The target was a bacterial RidA family protein with this sequence: MSIKRLHIGPRLSQVAVHGGVVYTAGIVADDPSADTVGQTRQILDRIDQYLAEAGSDKTRILSTTIWLADMADFPAMNSVWDQWVPAGATPPRACVESRLATPAYRVEIRVIAAVA

The starting design was an 87-residue helical minibinder: SNKRRYSQREVERYLRRAARALARGGPGSPEARRAQADAYGALSRFARNNGISIDWDEFIFKFERYARAGDEEAALDVFREIVRRSQ

Backbone model:
């Protein structure tokens, strides 16, 4: 099986698809001047876009990793996440604290999903 | 964004305030969100300074469940058990 790649840059691709599975890069907000709520919203919107382009959707997510710069932001991140996830089909998730690439990033999310 | 060290007793004070806020307003209320942010920030710094690993989704699920039921001491015991197991 060939690997399909989407949003290919010089250092990384944002999406790879192989064997019926979609892999995203770690996704951060396009505008990190937003607060945690705003950054989370931007990220989840992008994930929805990437999954759709790969023939998937958020009901088909198999794995989620969330990195937070500070666990104090956990309630703010979850306030957006909880509205976004599909009832009855919530994805597996791990949320951990980690220093991110720059201090402006508050949230980074990566998903793996099944192609429809 | 406080870089100070927290004692176990101080973390428990923050967690108790969060548990009370959750019991009054439920998750998502402004009071609960503020109290939880303070508590989880303090807990994170405490855990890092003491070399304690936390499964955050598991901790928060159990903590919120007891707190929402009004069982403040059971909610605090979730934290106390993590500390005890790390030693």
């Amino acid at each position: 099986m060939s690997i399909k790649r989407l949003h290919i840059g010089p250092r990384l691709s944002q999406v790879a698809v192989h064997g019926g599975v979609v892999y995203t890069a770690g996704i951060v907000a396009d505008d990190p001047s937003a607060d945690t709520v705003g950054q989370t919203r931007q990220i989840l919107d992008r994930i929805d876009q990437y999954l759709a382009e790969a023939g998937s959707d958020k009901t088909r997510i198999l794995s989620t990793t969330i990195w937070l710069a500070d666990m104090a932001d956990f309630p703010a991140m979850n306030s957006v996440w909880d509205q976004w996830v599909p009832a009855g089909a919530t994805p597996p998730r791990a949320c951990v604290e980690s220093r991110l690439a720059t201090p402006a990033y508050r949230v980074e999310i990566r998903v793996i999903a099944a192609v429809a | 964004s406080n870089k100070r060290r927290y004692s176990q007793r101080e973390v428990e004070r923050y967690l108790r305030r969060a548990a009370r806020a959750l019991a009054r307003g439920g998750p998502g209320s402004p009071e609960a969100r503020r109290a939880q942010a303070d508590a989880y920030g303090a807990l994170s710094r405490f855990a890092r300074n003491n070399g304690i690993s936390i499964d955050w989704d598991e901790f928060i699920f159990k903590f919120e469940r007891y707190a929402r039921a009004g069982d403040e001491e059971a909610a605090l015991d979730v934290f106390r058990e993590i500390v005890r197991r790390s030693q």

The site combined a hydrophobic patch on a target helix, made of Met71, Phe74 and Pro75, with a more polar stretch of strand from Arg93 to Glu97. From the binder's second helix, Tyr40 lay against target Phe74 and Pro75, while Ser44 touched Met71 and hydrogen-bonded to Glu97. Binder Arg45 and Arg48 formed salt bridges with target Asp70 and Glu97, respectively. From the third helix, Trp56 rested on target Met71 and Ile60 on Phe74, and Asp57 paired with target Arg93 while hydrogen-bonding to the backbone of Cys95.

All structures and outcomes here were computed, and none was checked by experiment. Each candidate was made from the best design so far, called the template.

## Candidate 1: positions 48 and 57

With proline in place of Arg48 and threonine in place of Asp57, the binder ranked far worse than the start. It could not be placed reliably on the target. The edits removed the charges that had paired with target Glu97 and Arg93, and proline also tends to break helices, so either could have been responsible.

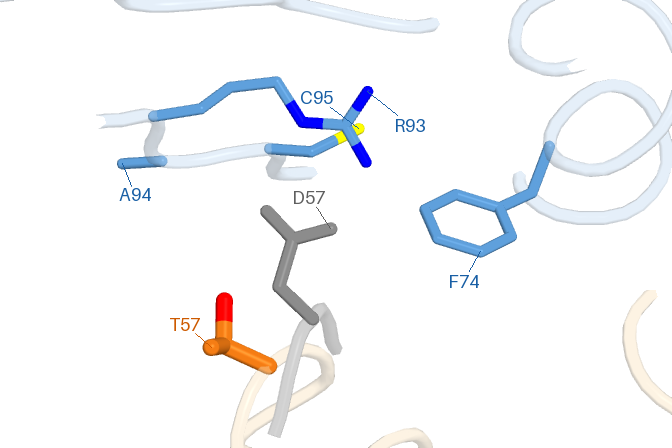
Threonine in place of binder Asp57, with the old side chain gray, the new one orange, and target Phe74, Arg93, Ala94 and Cys95 blue. Dashes in these pictures mark polar contacts in a single prediction; only those that persist from model to model count as bonds in the text.

## Candidate 2: positions 28 and 33

Asparagine in place of Gly28 and glutamine in place of Arg33 brought a large predicted gain. In the binder's second helix, Arg33 had only grazed target Pro75 and Ser79, whereas Gln33 lay against Pro75 and hydrogen-bonded to its backbone. In the binder's loop, Gly28 had made no lasting contact, and Asn28 just reached target Ser79. A proline's backbone carbonyl is a natural partner for a glutamine amide, although the share of each edit was not separated. This became the template.

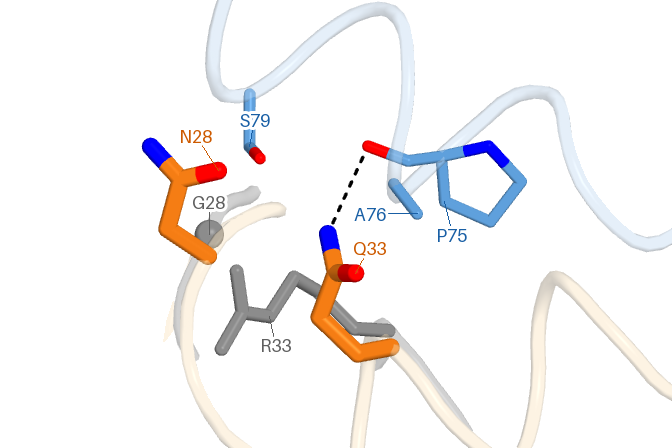
Glutamine in place of binder Arg33 and asparagine in place of Gly28, beside target Pro75, Ala76 and Ser79.

## Candidate 3: positions 40 and 48

Alanine in place of Tyr40, with tyrosine in place of Arg48, made predicted affinity much lower. No dependable complex emerged. In the template, the Tyr40 ring covered target Met71, Phe74 and Pro75, a surface too broad for a methyl group, and a neutral tyrosine could not replace the salt bridge to target Glu97. Both losses may have mattered.

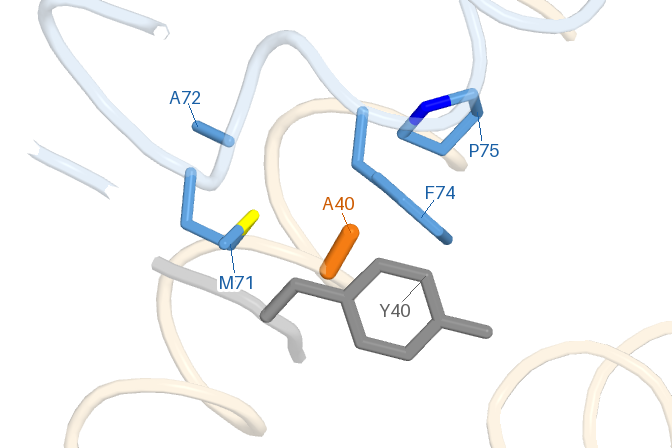
Alanine in place of binder Tyr40, facing target Met71, Ala72, Phe74 and Pro75.

## Candidate 4: positions 41 and 57

The modelled interface deteriorated sharply with serine in place of Gly41 and isoleucine in place of Asp57. The binder's position became uncertain. Its Gly41 had skimmed target Asp70 and Ala72, perhaps leaving little room for a side chain, and isoleucine offered neither a charge for target Arg93 nor a side-chain acceptor for the Cys95 backbone.

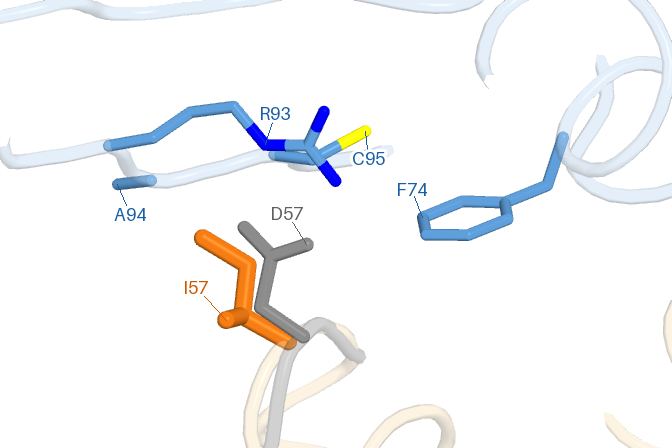
Isoleucine in place of binder Asp57, laid onto the template's pose near target Phe74, Arg93, Ala94 and Cys95.

## Candidate 5: positions 48 and 57

This candidate carried lysine in place of Arg48 and asparagine in place of Asp57, and it ranked worse. Lys48 preserved the salt bridge to target Glu97. Asn57 kept the hydrogen bond to target Cys95 and touched Ala94, but lost the ion pair with Arg93. Elsewhere, binder Asn28 gained a hydrogen bond to target Asp82, while binder Ala37, Tyr40 and Ser44 lost their packing against target Ala72, Pro75 and Met71, respectively. Even these conservative edits seemed to shift the whole helix.

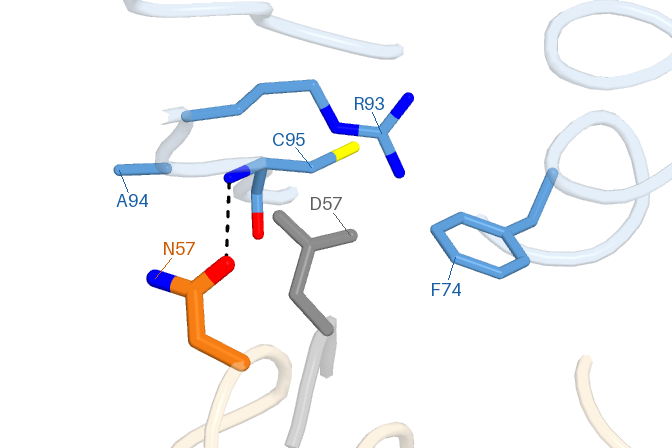
Asparagine in place of binder Asp57, with target Phe74, Arg93, Ala94 and Cys95.

## Candidate 6: positions 33 and 41

Leucine in place of Gln33 and serine in place of Gly41 produced a large predicted loss. The model found no convincing arrangement of the pair. Leucine could not donate the hydrogen bond that glutamine had made to target Pro75, and serine may have crowded target Asp70 and Ala72, but the two effects could not be told apart.

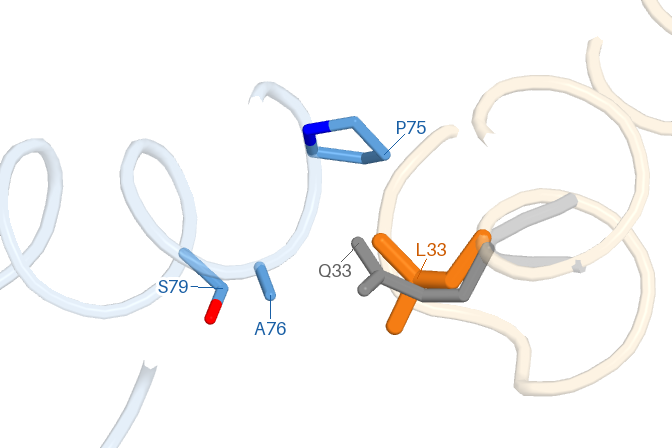
Leucine in place of binder Gln33, laid onto the template's pose beside target Pro75, Ala76 and Ser79.

## Candidate 7: position 60

With methionine in place of Ile60 as its only edit, this candidate was expected to be a much weaker binder. Both side chains lay against target Phe74, so the contacts did not explain the drop. Possibly the longer, more flexible methionine fitted poorly in the available space.

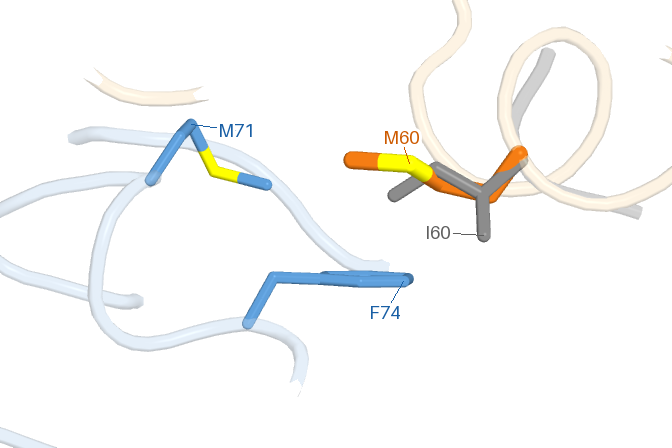
Methionine in place of binder Ile60, next to target Met71 and Phe74.

## Candidate 8: positions 36 and 56

Tyrosine in place of Gln36 together with isoleucine in place of Trp56 ranked far worse. No trustworthy binding mode was found. Gln36 had rested on target Pro75 and Trp56 on target Met71, so both edits altered how the hydrophobic patch was covered. Tyrosine may have been too bulky for its spot, or isoleucine too short to stand in for an aromatic ring.

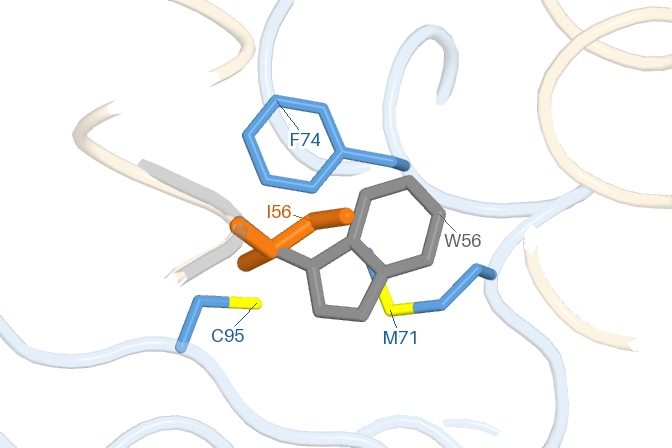
Isoleucine in place of binder Trp56, laid onto the template's pose with target Met71, Phe74 and Cys95.

## Candidate 9: positions 41 and 56

Predicted affinity was far lower with lysine in place of Gly41 and serine in place of Trp56. Each new residue found a partner: Lys41 leaned on target Ala72, and Ser56 hydrogen-bonded to the backbone of target Cys95. The aromatic cover over target Met71 was gone, however. The new contacts probably could not repay that loss, the added bulk at position 41, or both.

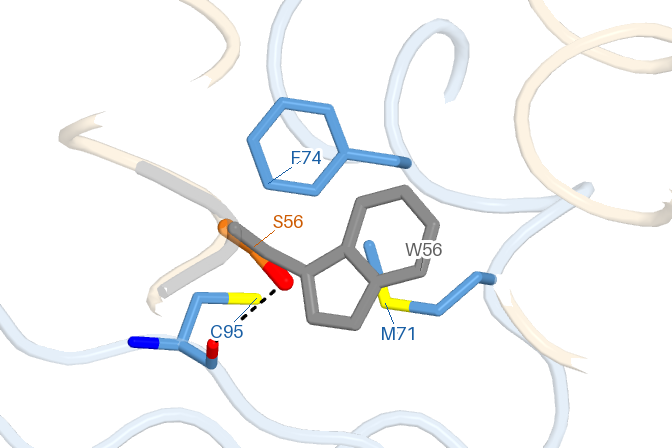
Serine in place of binder Trp56, near target Met71, Phe74 and Cys95.

## Candidate 10: position 44

Tyrosine in place of Ser44 was enough for a large predicted loss. The binder no longer docked convincingly. Serine had fitted against target Met71 while offering its hydroxyl to Glu97. Tyrosine carries its hydroxyl at the far end of a rigid ring, which presumably was too large for this spot.

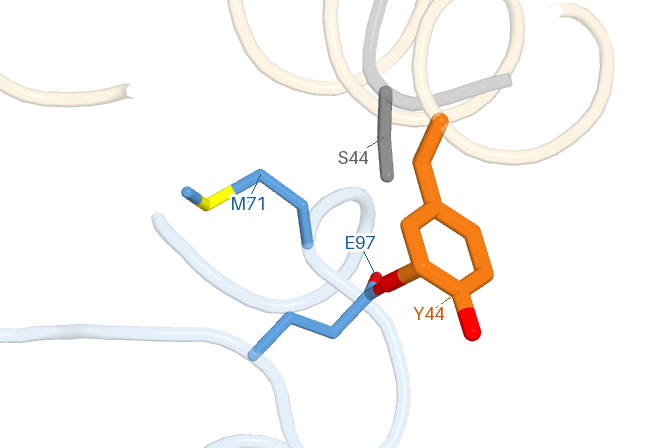
Tyrosine in place of binder Ser44, with target Met71 and Glu97.

## Candidate 11: position 57

On its own, asparagine in place of Asp57 ranked worse. As in candidate 5, it held the backbone of target Cys95 and touched Ala94 but gave up the salt bridge to Arg93, and the same contacts changed at binder Asn28, Ala37, Tyr40 and Ser44. The lysine in that earlier candidate was therefore not needed for the loss. Since asparagine and aspartate are so alike in shape, the missing negative charge was the likely cause.

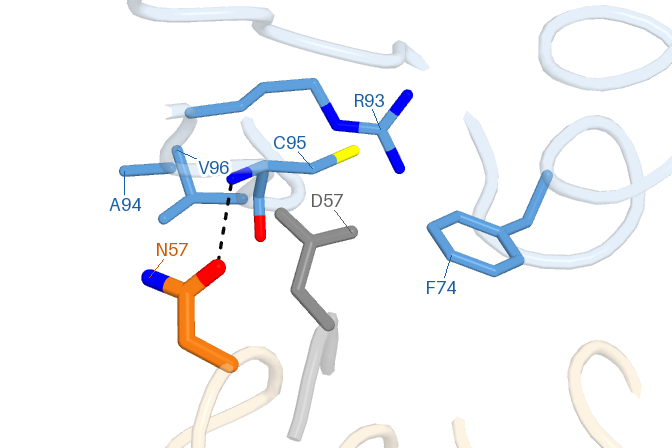
Asparagine in place of binder Asp57, alongside target Phe74 and Arg93 through Val96.

## Candidate 12: position 56

With tyrosine in place of Trp56, the modelled interface improved. The smaller ring still lay on target Met71, and binder Asn28 now sat more closely against target Ser79. A slimmer aromatic may have let the binder settle a little differently while keeping the methionine covered. This candidate became the template.

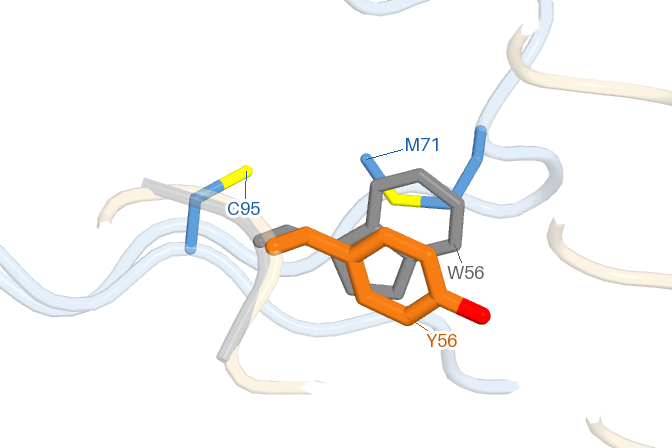
Tyrosine in place of binder Trp56, beside target Met71 and Cys95.

## Candidate 13: positions 37 and 56

Lysine in place of Ala37, with tryptophan back in place of Tyr56, ranked far worse. Lys37 kept alanine's contact with target Ala72 and added a salt bridge to Asp73. Trp56 still met target Met71, but binder Tyr40 lost its hold on that residue. The reversion alone would only have undone the previous gain, so lysine probably added a cost of its own despite the new ion pair.

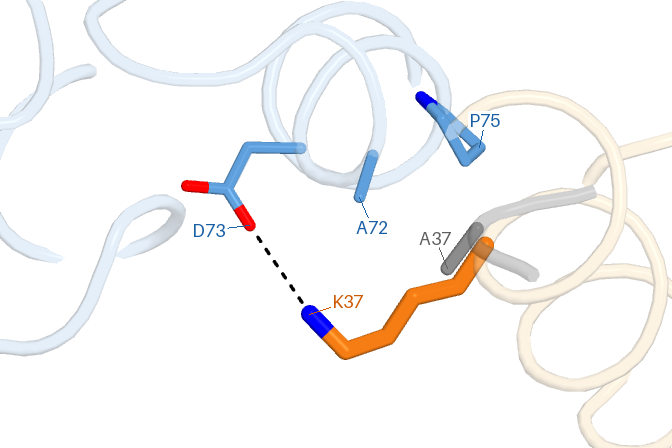
Lysine in place of binder Ala37, facing target Ala72, Asp73 and Pro75.

## Candidate 14: positions 56 and 60

Tryptophan in place of Tyr56 and glycine in place of Ile60 gave a predicted gain. Trp56 maintained the contact with target Met71, but Gly60 hardly reached Phe74, and binder Tyr40 came away from target Pro75, so these contacts did not account for the result. The design differed from candidate 2 only by Gly60 and ranked above it, which pointed to the glycine, at least alongside Trp56. Less bulk there may have eased the binder's approach, consistent with the loss seen for methionine. Both edits passed into the template.

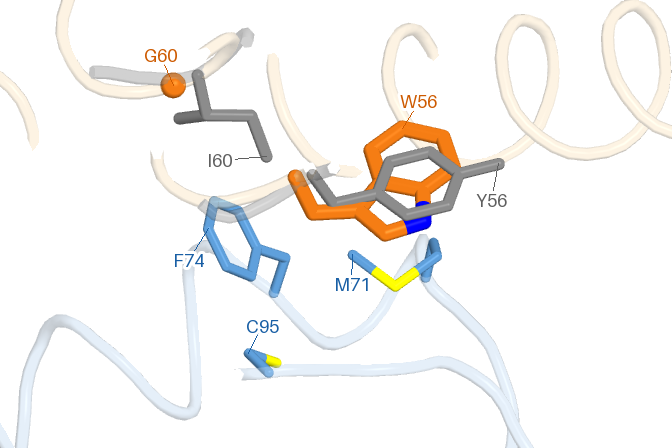
Tryptophan in place of binder Tyr56 and glycine in place of Ile60, with target Met71, Phe74 and Cys95.

## Candidate 15: positions 28 and 40

The candidate with glutamate in place of Asn28 and phenylalanine in place of Tyr40 was expected to be a weaker binder. Glu28 still touched target Ser79, while Phe40 kept target Phe74 but lost Met71. Binder Gln33 also lost a hydrogen bond that it made in the template to the backbone of target Ala76. Either the missing hydroxyl or the new charge in the loop could have been the cause.

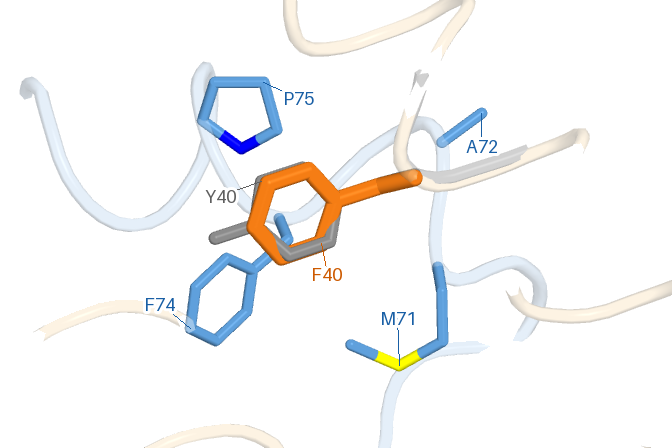
Phenylalanine in place of binder Tyr40, near target Met71, Ala72, Phe74 and Pro75.

## Candidate 16: position 37

Valine in place of Ala37 made the modelled interface deteriorate greatly. Like alanine, it only brushed target Ala72 and Pro75, and the changes appeared around it. Binder Tyr40 traded target Met71 for Pro75, binder Asn28 lost its packing against target Ser79, and binder Gln33 lost its bond to target Ala76. As with lysine, a larger side chain seemed to unseat the helix, and valine's lower helix propensity may have contributed.

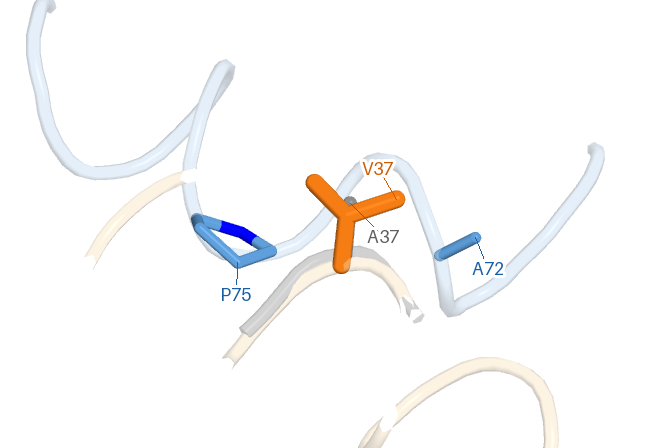
Valine in place of binder Ala37, next to target Ala72 and Pro75.

## Candidate 17: positions 37 and 57

Isoleucine in place of Ala37 and glutamate in place of Asp57 ranked far worse. The binder had no well-defined position on the target. Isoleucine again added bulk near target Ala72 and Pro75. Glutamate kept the charge, but its extra methylene may have prevented it from engaging target Arg93 and Cys95 together. Neither edit was tested alone.

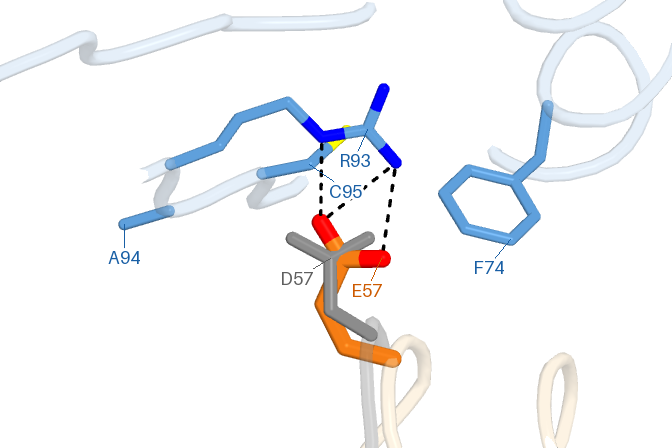
Glutamate in place of binder Asp57, with target Phe74, Arg93, Ala94 and Cys95.

## The final design

Candidate 14 was the best overall and ranked far better than the start. It carried asparagine in place of Gly28, glutamine in place of Arg33 and glycine in place of Ile60.

Its sequence was: SNKRRYSQREVERYLRRAARALARGGPNSPEAQRAQADAYGALSRFARNNGISIDWDEFGFKFERYARAGDEEAALDVFREIVRRSQ

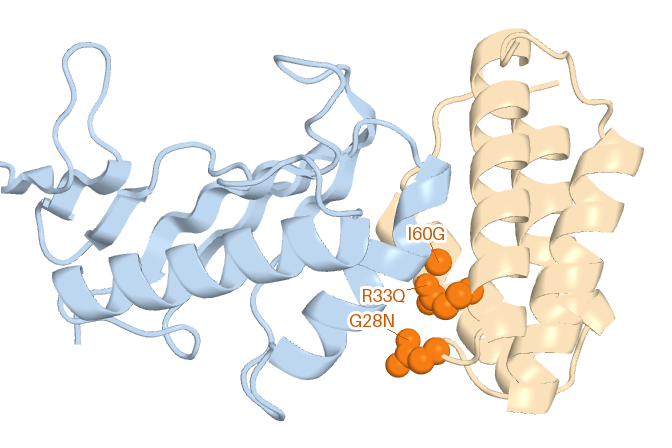
The whole final complex, with the target pale blue, the binder pale orange and the side chains that differ from the start as orange spheres.

The predictions favored a binder that covered the target's hydrophobic patch with aromatic rings: tyrosine at position 40 over target Met71 and Phe74, and tryptophan or tyrosine at 56 on Met71. Along the strand, they favored aspartate at 57 for target Arg93 and the Cys95 backbone, and a small serine at 44 with a positive residue at 48 for target Glu97. At the other end, glutamine at 33 and asparagine at 28 were favored as a pair, meeting target Pro75, Ala76 and Ser79, with binder Gln36 also resting on Pro75.

Between these contacts the predictions favored small residues: alanine at 37, glycine at 60 and, less certainly, glycine at 41, which was never edited alone. They argued against adding bulk at those positions or at 44, removing the aromatic rings, or neutralizing Asp57. An added salt bridge or hydrogen bond did not rescue designs that lost packing on target Met71.